Interviewer: The binder covers a surface of deoxyuridine 5'-triphosphate nucleotidohydrolase made mostly of loops, with a helical stretch and a few strand residues.

The target sequence is: MSTSLAVVRLDPDLPLPSRAHDGDAGVDLYSAQDVELGPGERALVPTGVAVAIPHGMVGLIHPRSGLAARVGLSIVNTPGTVDAGYRGEIKVCLINLDTSTPITIGRGDRIAQLLVQRVELPELVEVTSFDEAGLADTTRGDGGYGSSGGHASL

The starting minibinder, 83 residues long, is: SAYADSMRRVAAQVDDRWDRYADEGGSLADVDGHYQRIYDDIVAMLDRADLTPAQRADLLAIARRQLTNFKRAFELYVALQQQ

This is the structural model for those sequences.
Amino acid sequence: MSTSLAVVRLDPDLPLPSRAHDGDAGVDLYSAQDVELGPGERALVPTGVAVAIPHGMVGLIHPRSGLAARVGLSIVNTPGTVDAGYRGEIKVCLINLDTSTPITIGRGDRIAQLLVQRVELPELVEVTSFDEAGLADTTRGDGGYGSSGGHASL
Amino acid sequence: SAYADSMRRVAAQVDDRWDRYADEGGSLADVDGHYQRIYDDIVAMLDRADLTPAQRADLLAIARRQLTNFKRAFELYVALQQQ
Repeated sequence: MSTSLAVVRLDPDLPLPSRAHDGDAGVDLYSAQDVELGPGERALVPTGVAVAIPHGMVGLIHPRSGLAARVGLSIVNTPGTVDAGYRGEIKVCLINLDTSTPITIGRGDRIAQLLVQRVELPELVEVTSFDEAGLADTTRGDGGYGSSGGHASL
Repeated sequence: SAYADSMRRVAAQVDDRWDRYADEGGSLADVDGHYQRIYDDIVAMLDRADLTPAQRADLLAIARRQLTNFKRAFELYVALQQQ
């Protein structure tokens, strides 16, 4: 199967999403509009693109790294989920986490990155208890806290 | 298009060079010089692109806004390191 991602530019004057450097995990997303975020404010900002995420994959909208992150620009629902069935314009809910200084975002600014990765879509099977289903707690040991998915050296 | 490609290149010049400036310990004393060097490189790049005068003017305005925002971001970055 091809590893390509179908992209539609709904705003053809904006750049096509691309990796700034070979090997980067995410592709850059650009703001389609000017917006000013006062302290603590949020806004849903269109990116002018739509994507067709393949079945078995998910799109994740992450904040930009680097200097831009240091002024408190973030994304309310990071990582923002783009489901495989979503065909609408990608919009990013940007938030200014600073308490006093506004952030100005203009059309053509990089505002987020899109990562696409495989995801498991398990069927959920209800059980009445883990003991009754034969899934009692085992080597993780401490019963319902401190768990981070079982990795030994995180 | 040449306009969309140029917009991408403007953003790359600004983002990459300010991030590098911060990572490499760039000086507050040289921030205006750093701004100007990037701006001059952008002017040269846009002069070589297949743009109408209106498109060029628009992309230069975008570049100035982005440079101003990143200069401010750098100044705040340095101030936050002193807290």

How do they meet?

Designer: Binder helix 1 runs from target Asp13, Leu14 and Pro15 past Arg110 and Arg64 to Leu67. Helix 3 covers the target's Thr104 to Asp109 and Leu67 to Val71 segments. All structures and binding effects here are computed predictions, not laboratory measurements.

Interviewer: What does Ala11Asp do in helix 1?

Designer: It ranks far worse than the start. Binder Ala11 rests against target Arg110, and although aspartate could in principle pair with arginine, the model cannot place this variant reliably. The site may be too tight for a carboxylate.

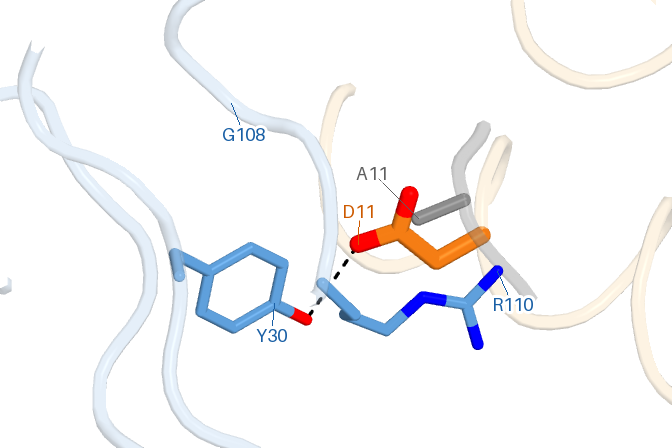
Ala11Asp beside target Tyr30, Gly108 and Arg110, with the old side chain gray, the new one orange and target residues blue. The close-ups each come from a single predicted structure, whose polar contacts are dashed; the discussion ignores those that don't recur across predictions.

Interviewer: And Tyr3Arg, near the start of that helix?

Designer: Predicted affinity is much lower. Binder Tyr3 lies against target Asp13, while arginine leaves the docking uncertain despite its complementary charge. The ring's fit probably matters more than a possible salt bridge.

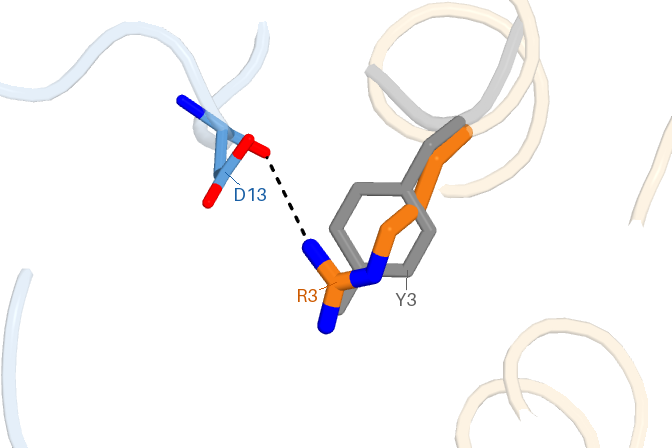
Tyr3Arg shown with target Asp13.

Interviewer: How does Ala73Leu fare in helix 3?

Designer: It ranks about the same, so the start remains the current lead. Alanine touches target Leu67, and leucine also reaches Ala68. Elsewhere, binder Asp16 and Asp23 gain salt bridges to target Arg110 and Arg70, while binder Ala11 and Phe70 lose their packing against Arg110 and Leu67, respectively. These changes may cancel.

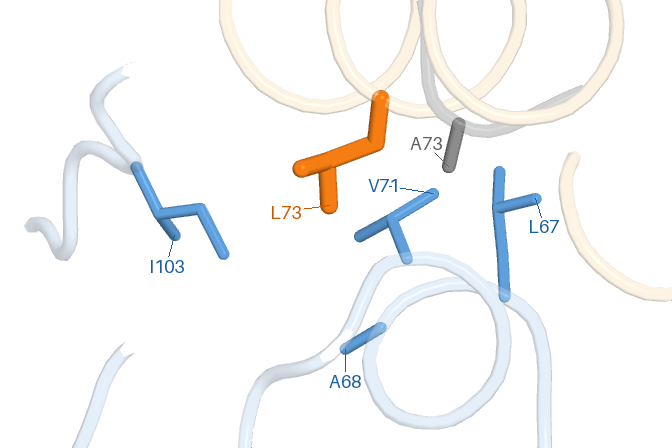
Ala73Leu among target Leu67, Ala68, Val71 and Ile103.

Interviewer: What about Met7Glu?

Designer: That variant is predicted to bind far worse. Met7, in helix 1, nestles against target Leu14, Pro15 and Gly108, and no dependable complex emerges with glutamate. Burying a charge on this nonpolar patch is presumably costly.

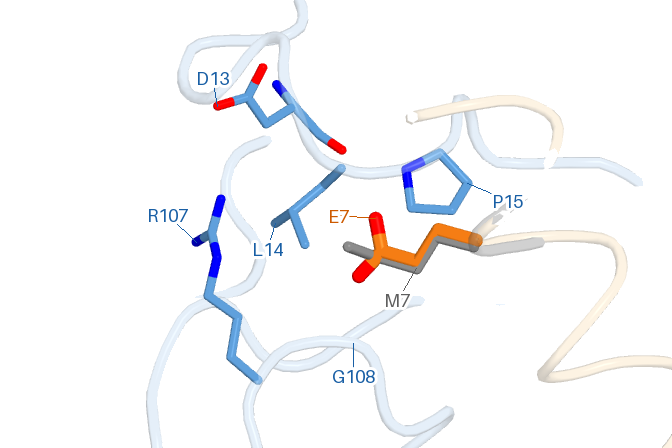
Met7Glu laid onto the earlier design's pose, near target Leu14, Pro15 and Gly108.

Interviewer: Suppose the mutation is Ala11Ile?

Designer: It ranks lower than the start. Alanine's contact with target Arg110 gives way to an uncertain arrangement. Isoleucine is uncharged, so its branched bulk is the likely difficulty.

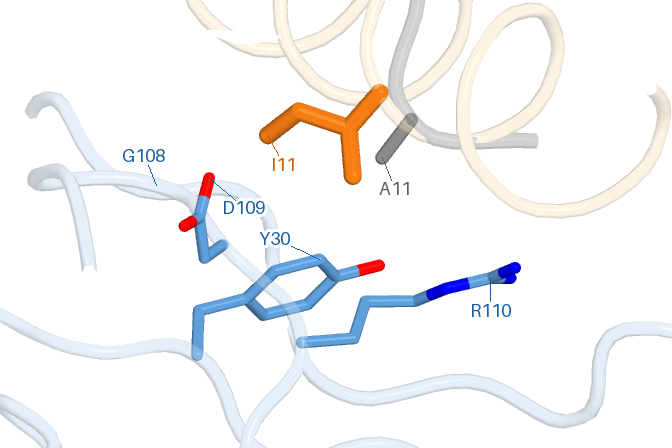
Ala11Ile with target Tyr30, Gly108, Asp109 and Arg110.

Interviewer: How does Tyr3Trp compare?

Designer: By the model, it is much less likely to bind. Tyrosine's contact with target Asp13 has no trustworthy counterpart in this variant. Taken with arginine, this suggests that the position suits tyrosine's particular shape, and aromatic character alone is insufficient.

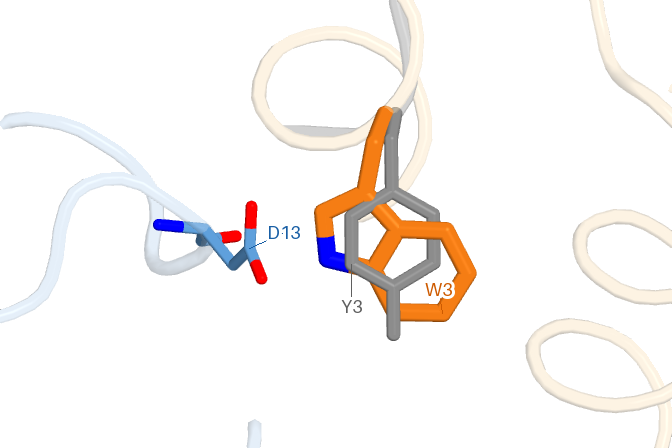
Tyr3Trp overlaid on the earlier design's pose, beside target Asp13.

Interviewer: Further along helix 1, what happens with Asp19Pro?

Designer: It ranks far lower. Binder Asp19 hydrogen bonds to the backbone of target Leu67, whereas the proline variant has no settled placement. Proline removes the bonding group and probably distorts the helix too.

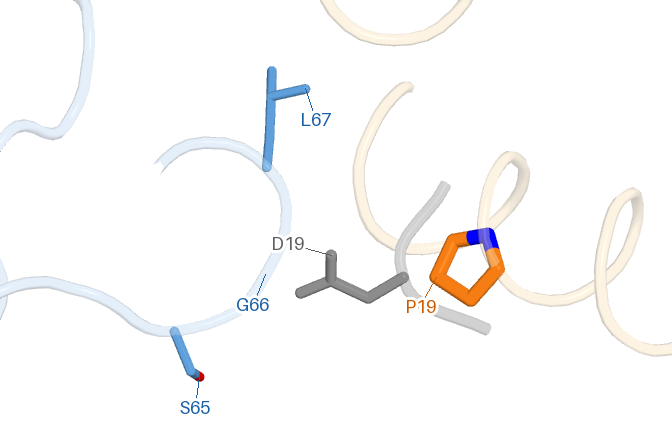
Asp19Pro next to target Ser65, Gly66 and Leu67.

Interviewer: And Ala11Tyr?

Designer: Predicted affinity falls sharply. A large ring replaces the methyl group against target Arg110, and the binder's position becomes doubtful. Limited room again seems the explanation.

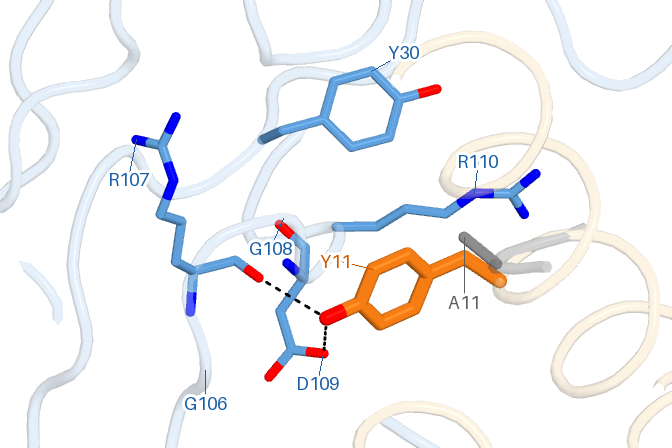
Ala11Tyr with target Tyr30 and the Gly106 to Arg110 loop.

Interviewer: What does Ala4Leu give?

Designer: It ranks worse. Ala4, in helix 1, only grazes target Arg9 and the Pro12 to Pro15 loop, and with leucine the model is unsure of the complex. Even a lightly contacting residue may need to be small so its neighbors can approach.

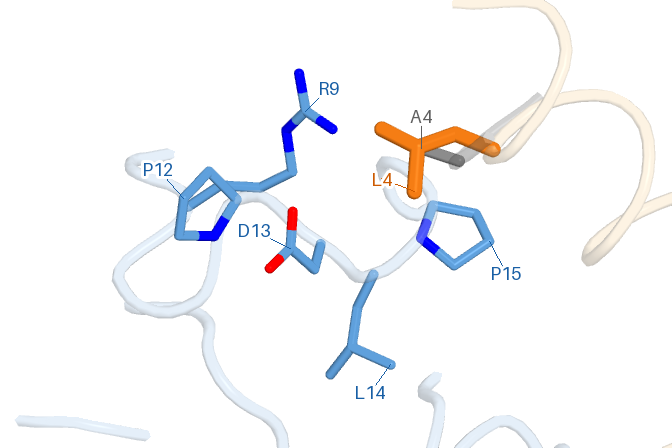
Ala4Leu facing target Arg9 and Pro12 through Pro15.

Interviewer: Where does Ala11Pro rank?

Designer: Far lower than the start. Alanine's packing on target Arg110 is replaced by no reliable interface. Proline is compact, but it lacks the backbone hydrogen that a helix needs, so this position appears to want both small size and regular helical geometry.

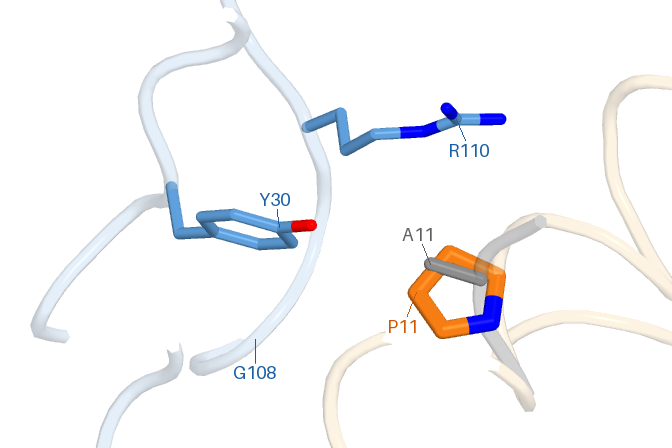
Ala11Pro near target Tyr30, Gly108 and Arg110.

Interviewer: In helix 3, what about Phe70Glu?

Designer: It is predicted to bind worse. Binder Phe70 covers target Leu67 and Ala68, and the glutamate variant cannot be docked with confidence. A carboxylate is probably a poor partner for those nonpolar side chains.

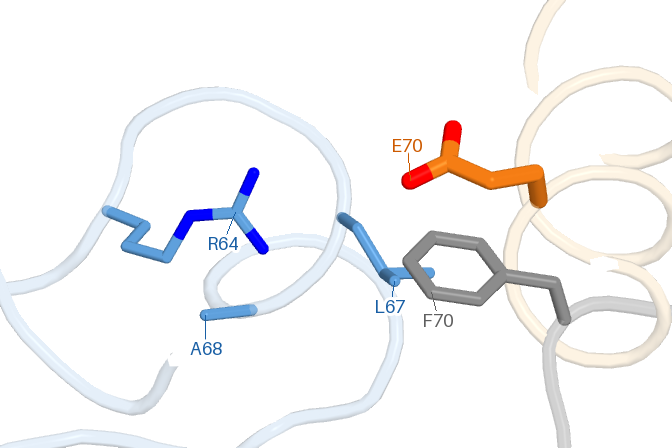
Phe70Glu with target Arg64, Leu67 and Ala68.

Interviewer: And Phe70Tyr?

Designer: The ranking is essentially unchanged, and phenylalanine stays. Tyrosine covers the same target residues, Leu67 and Ala68, which suggests that the ring does the work and the hydroxyl adds little.

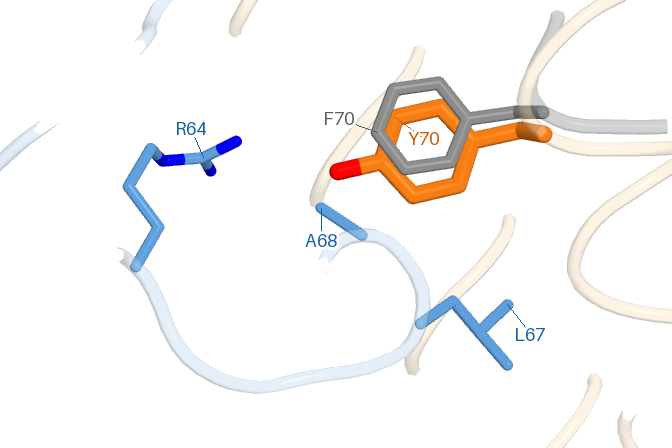
Phe70Tyr beside target Arg64, Leu67 and Ala68.

Interviewer: What follows from Tyr77Glu, later in helix 3?

Designer: It ranks better and becomes the current lead. Tyrosine leans on target Leu67 and Arg70. Glutamate keeps both contacts and adds a salt bridge to Arg70, and that charge pairing plausibly accounts for the gain.

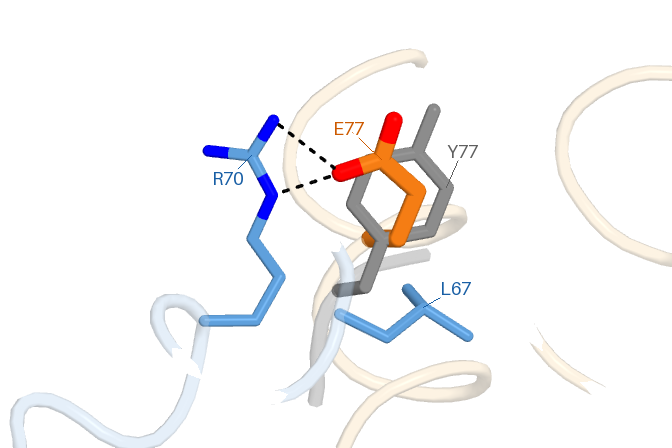
Tyr77Glu alongside target Leu67 and Arg70.

Interviewer: With Glu77 in place, how does Ala73Lys do?

Designer: It ranks far worse than the current lead. Alanine sits against target Leu67, while lysine yields no convincing placement. Leucine is tolerated here in the starting design, so charge beside a nonpolar patch seems a likelier cause than size alone.

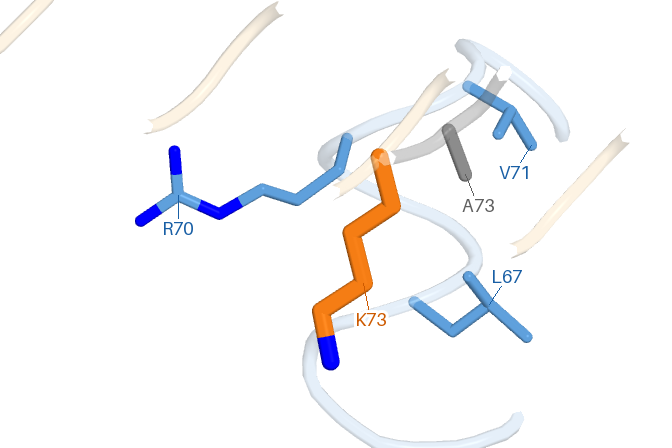
Ala73Lys near target Leu67, Arg70 and Val71.

Interviewer: What is the effect of Arg65Pro?

Designer: The model makes binding much less likely. Binder Arg65 touches target Gly106, hydrogen bonds to the Arg107 backbone and forms a salt bridge with Asp109. With proline the docking is unresolved, probably because it cannot supply those polar interactions and also strains helix 3.

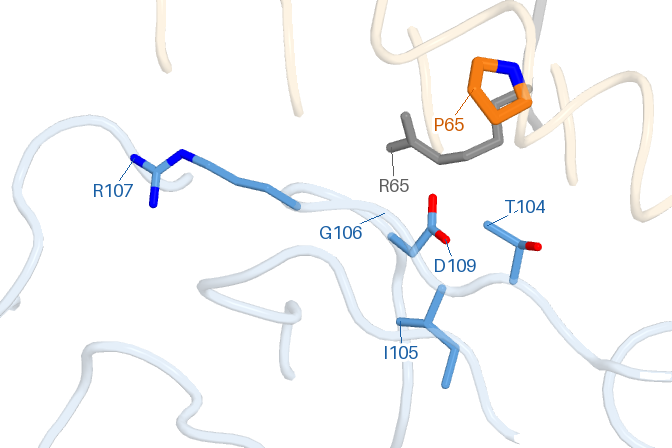
Arg65Pro with target Thr104, Gly106, Arg107 and Asp109.

Interviewer: Back in helix 1, what about Ala22Arg?

Designer: Its predicted affinity is far lower. Binder Ala22 tucks against target Leu67, and the arginine variant finds no clear binding position. A long, charged side chain may crowd that leucine or be repelled by nearby target Arg70.

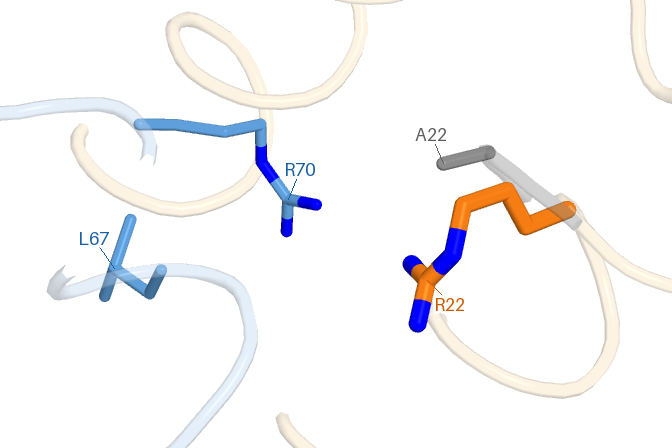
Ala22Arg facing target Leu67 and Arg70.

Interviewer: How does Leu76Gln turn out?

Designer: It ranks higher and joins Tyr77Glu in the current lead. Leucine in helix 3 presses on target Val71, whereas glutamine only brushes Arg70, Val71 and Thr101. The contacts do not explain the gain, though a polar residue may suit this edge of the interface.

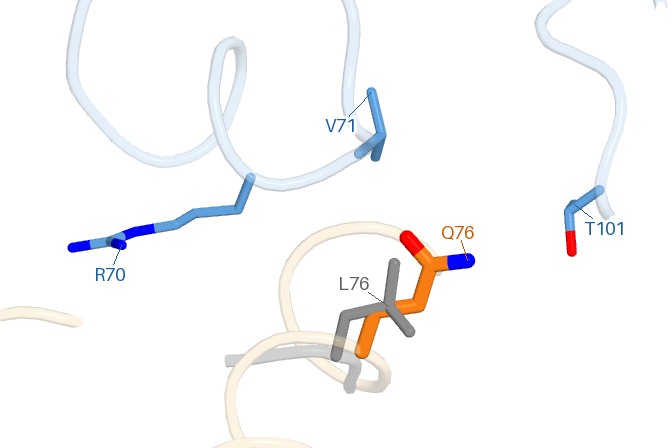
Leu76Gln with target Arg70, Val71 and Thr101.

Interviewer: And Asp16Leu on that background?

Designer: It is predicted to bind far worse. Asp16, in helix 1, hydrogen bonds to target His21, while leucine makes no consistent target contact. Binder Ala11 gains a backbone hydrogen bond to target Arg110, and binder Asp15 packs against that arginine, but these apparently fail to offset the lost polar contact.

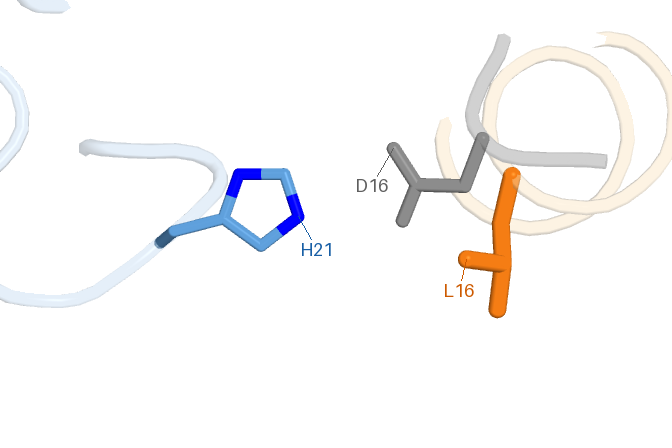
Asp16Leu beside target His21.

Interviewer: What does Leu80Arg do, near the end of helix 3?

Designer: Predicted affinity is higher, and the mutation is kept. Leucine has no lasting contact with the target, whereas arginine hydrogen bonds to the backbone of target Arg70. Its reach and hydrogen-bond donors probably let it extend the interface.

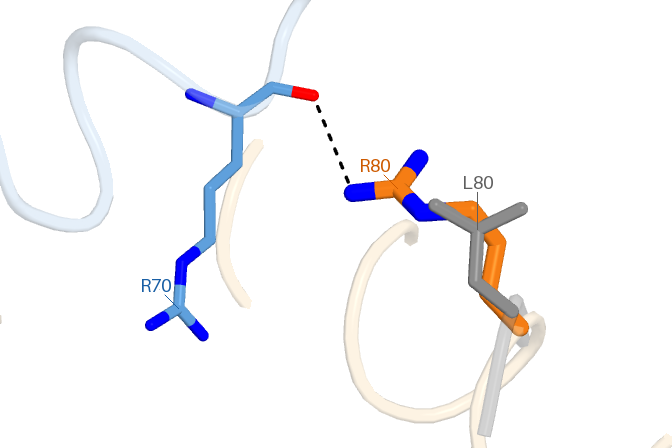
Leu80Arg shown with target Arg70.

Interviewer: Which variant ranks best overall?

Designer: Leu76Gln + Tyr77Glu + Leu80Arg, which ranks far better than the start and has a confidently predicted interface.

Its sequence is: SAYADSMRRVAAQVDDRWDRYADEGGSLADVDGHYQRIYDDIVAMLDRADLTPAQRADLLAIARRQLTNFKRAFEQEVARQQQ

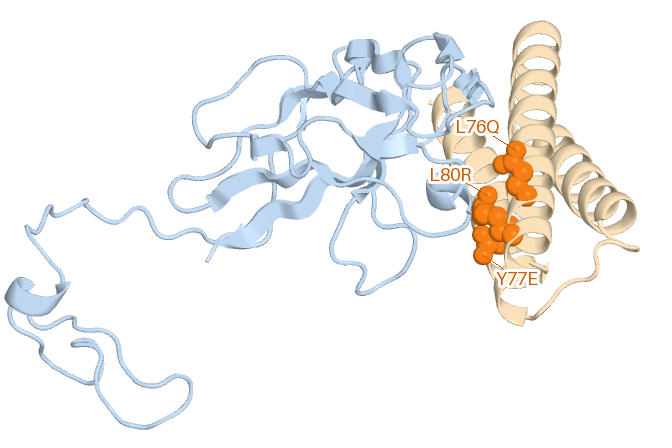
The whole final complex, with the target pale blue, the binder pale orange and the side chains of Leu76Gln + Tyr77Glu + Leu80Arg as orange spheres.

Interviewer: So what does this target want from a binder?

Designer: In helix 1, the predictions favor Tyr3 and Met7 against the target's Asp13 to Pro15 loop, with alanine at binder positions 4, 11 and 22, where room appears limited. They favor Asp16 for target His21 and Asp19 for the Leu67 backbone. Binder Asp15 pairs with target Arg64 and Arg110, though no variant tests it.

In helix 3, they favor Arg65 against the target loop around Asp109 and an aromatic ring at binder position 70 over target Leu67 and Ala68, with alanine or leucine at 73. Binder Gln66 and Asn69 add hydrogen bonds, also untested. Toward the helix end, polar residues are preferred: glutamine at 76, glutamate at 77 and arginine at 80, around target Arg70. In the final model Glu77 still touches that arginine but no longer forms the salt bridge, so that pairing is tentative.

The predictions disfavor proline within these helices, charges against the nonpolar patches, extra bulk at the helix 1 alanines, and leucine in place of the aspartate that meets target His21.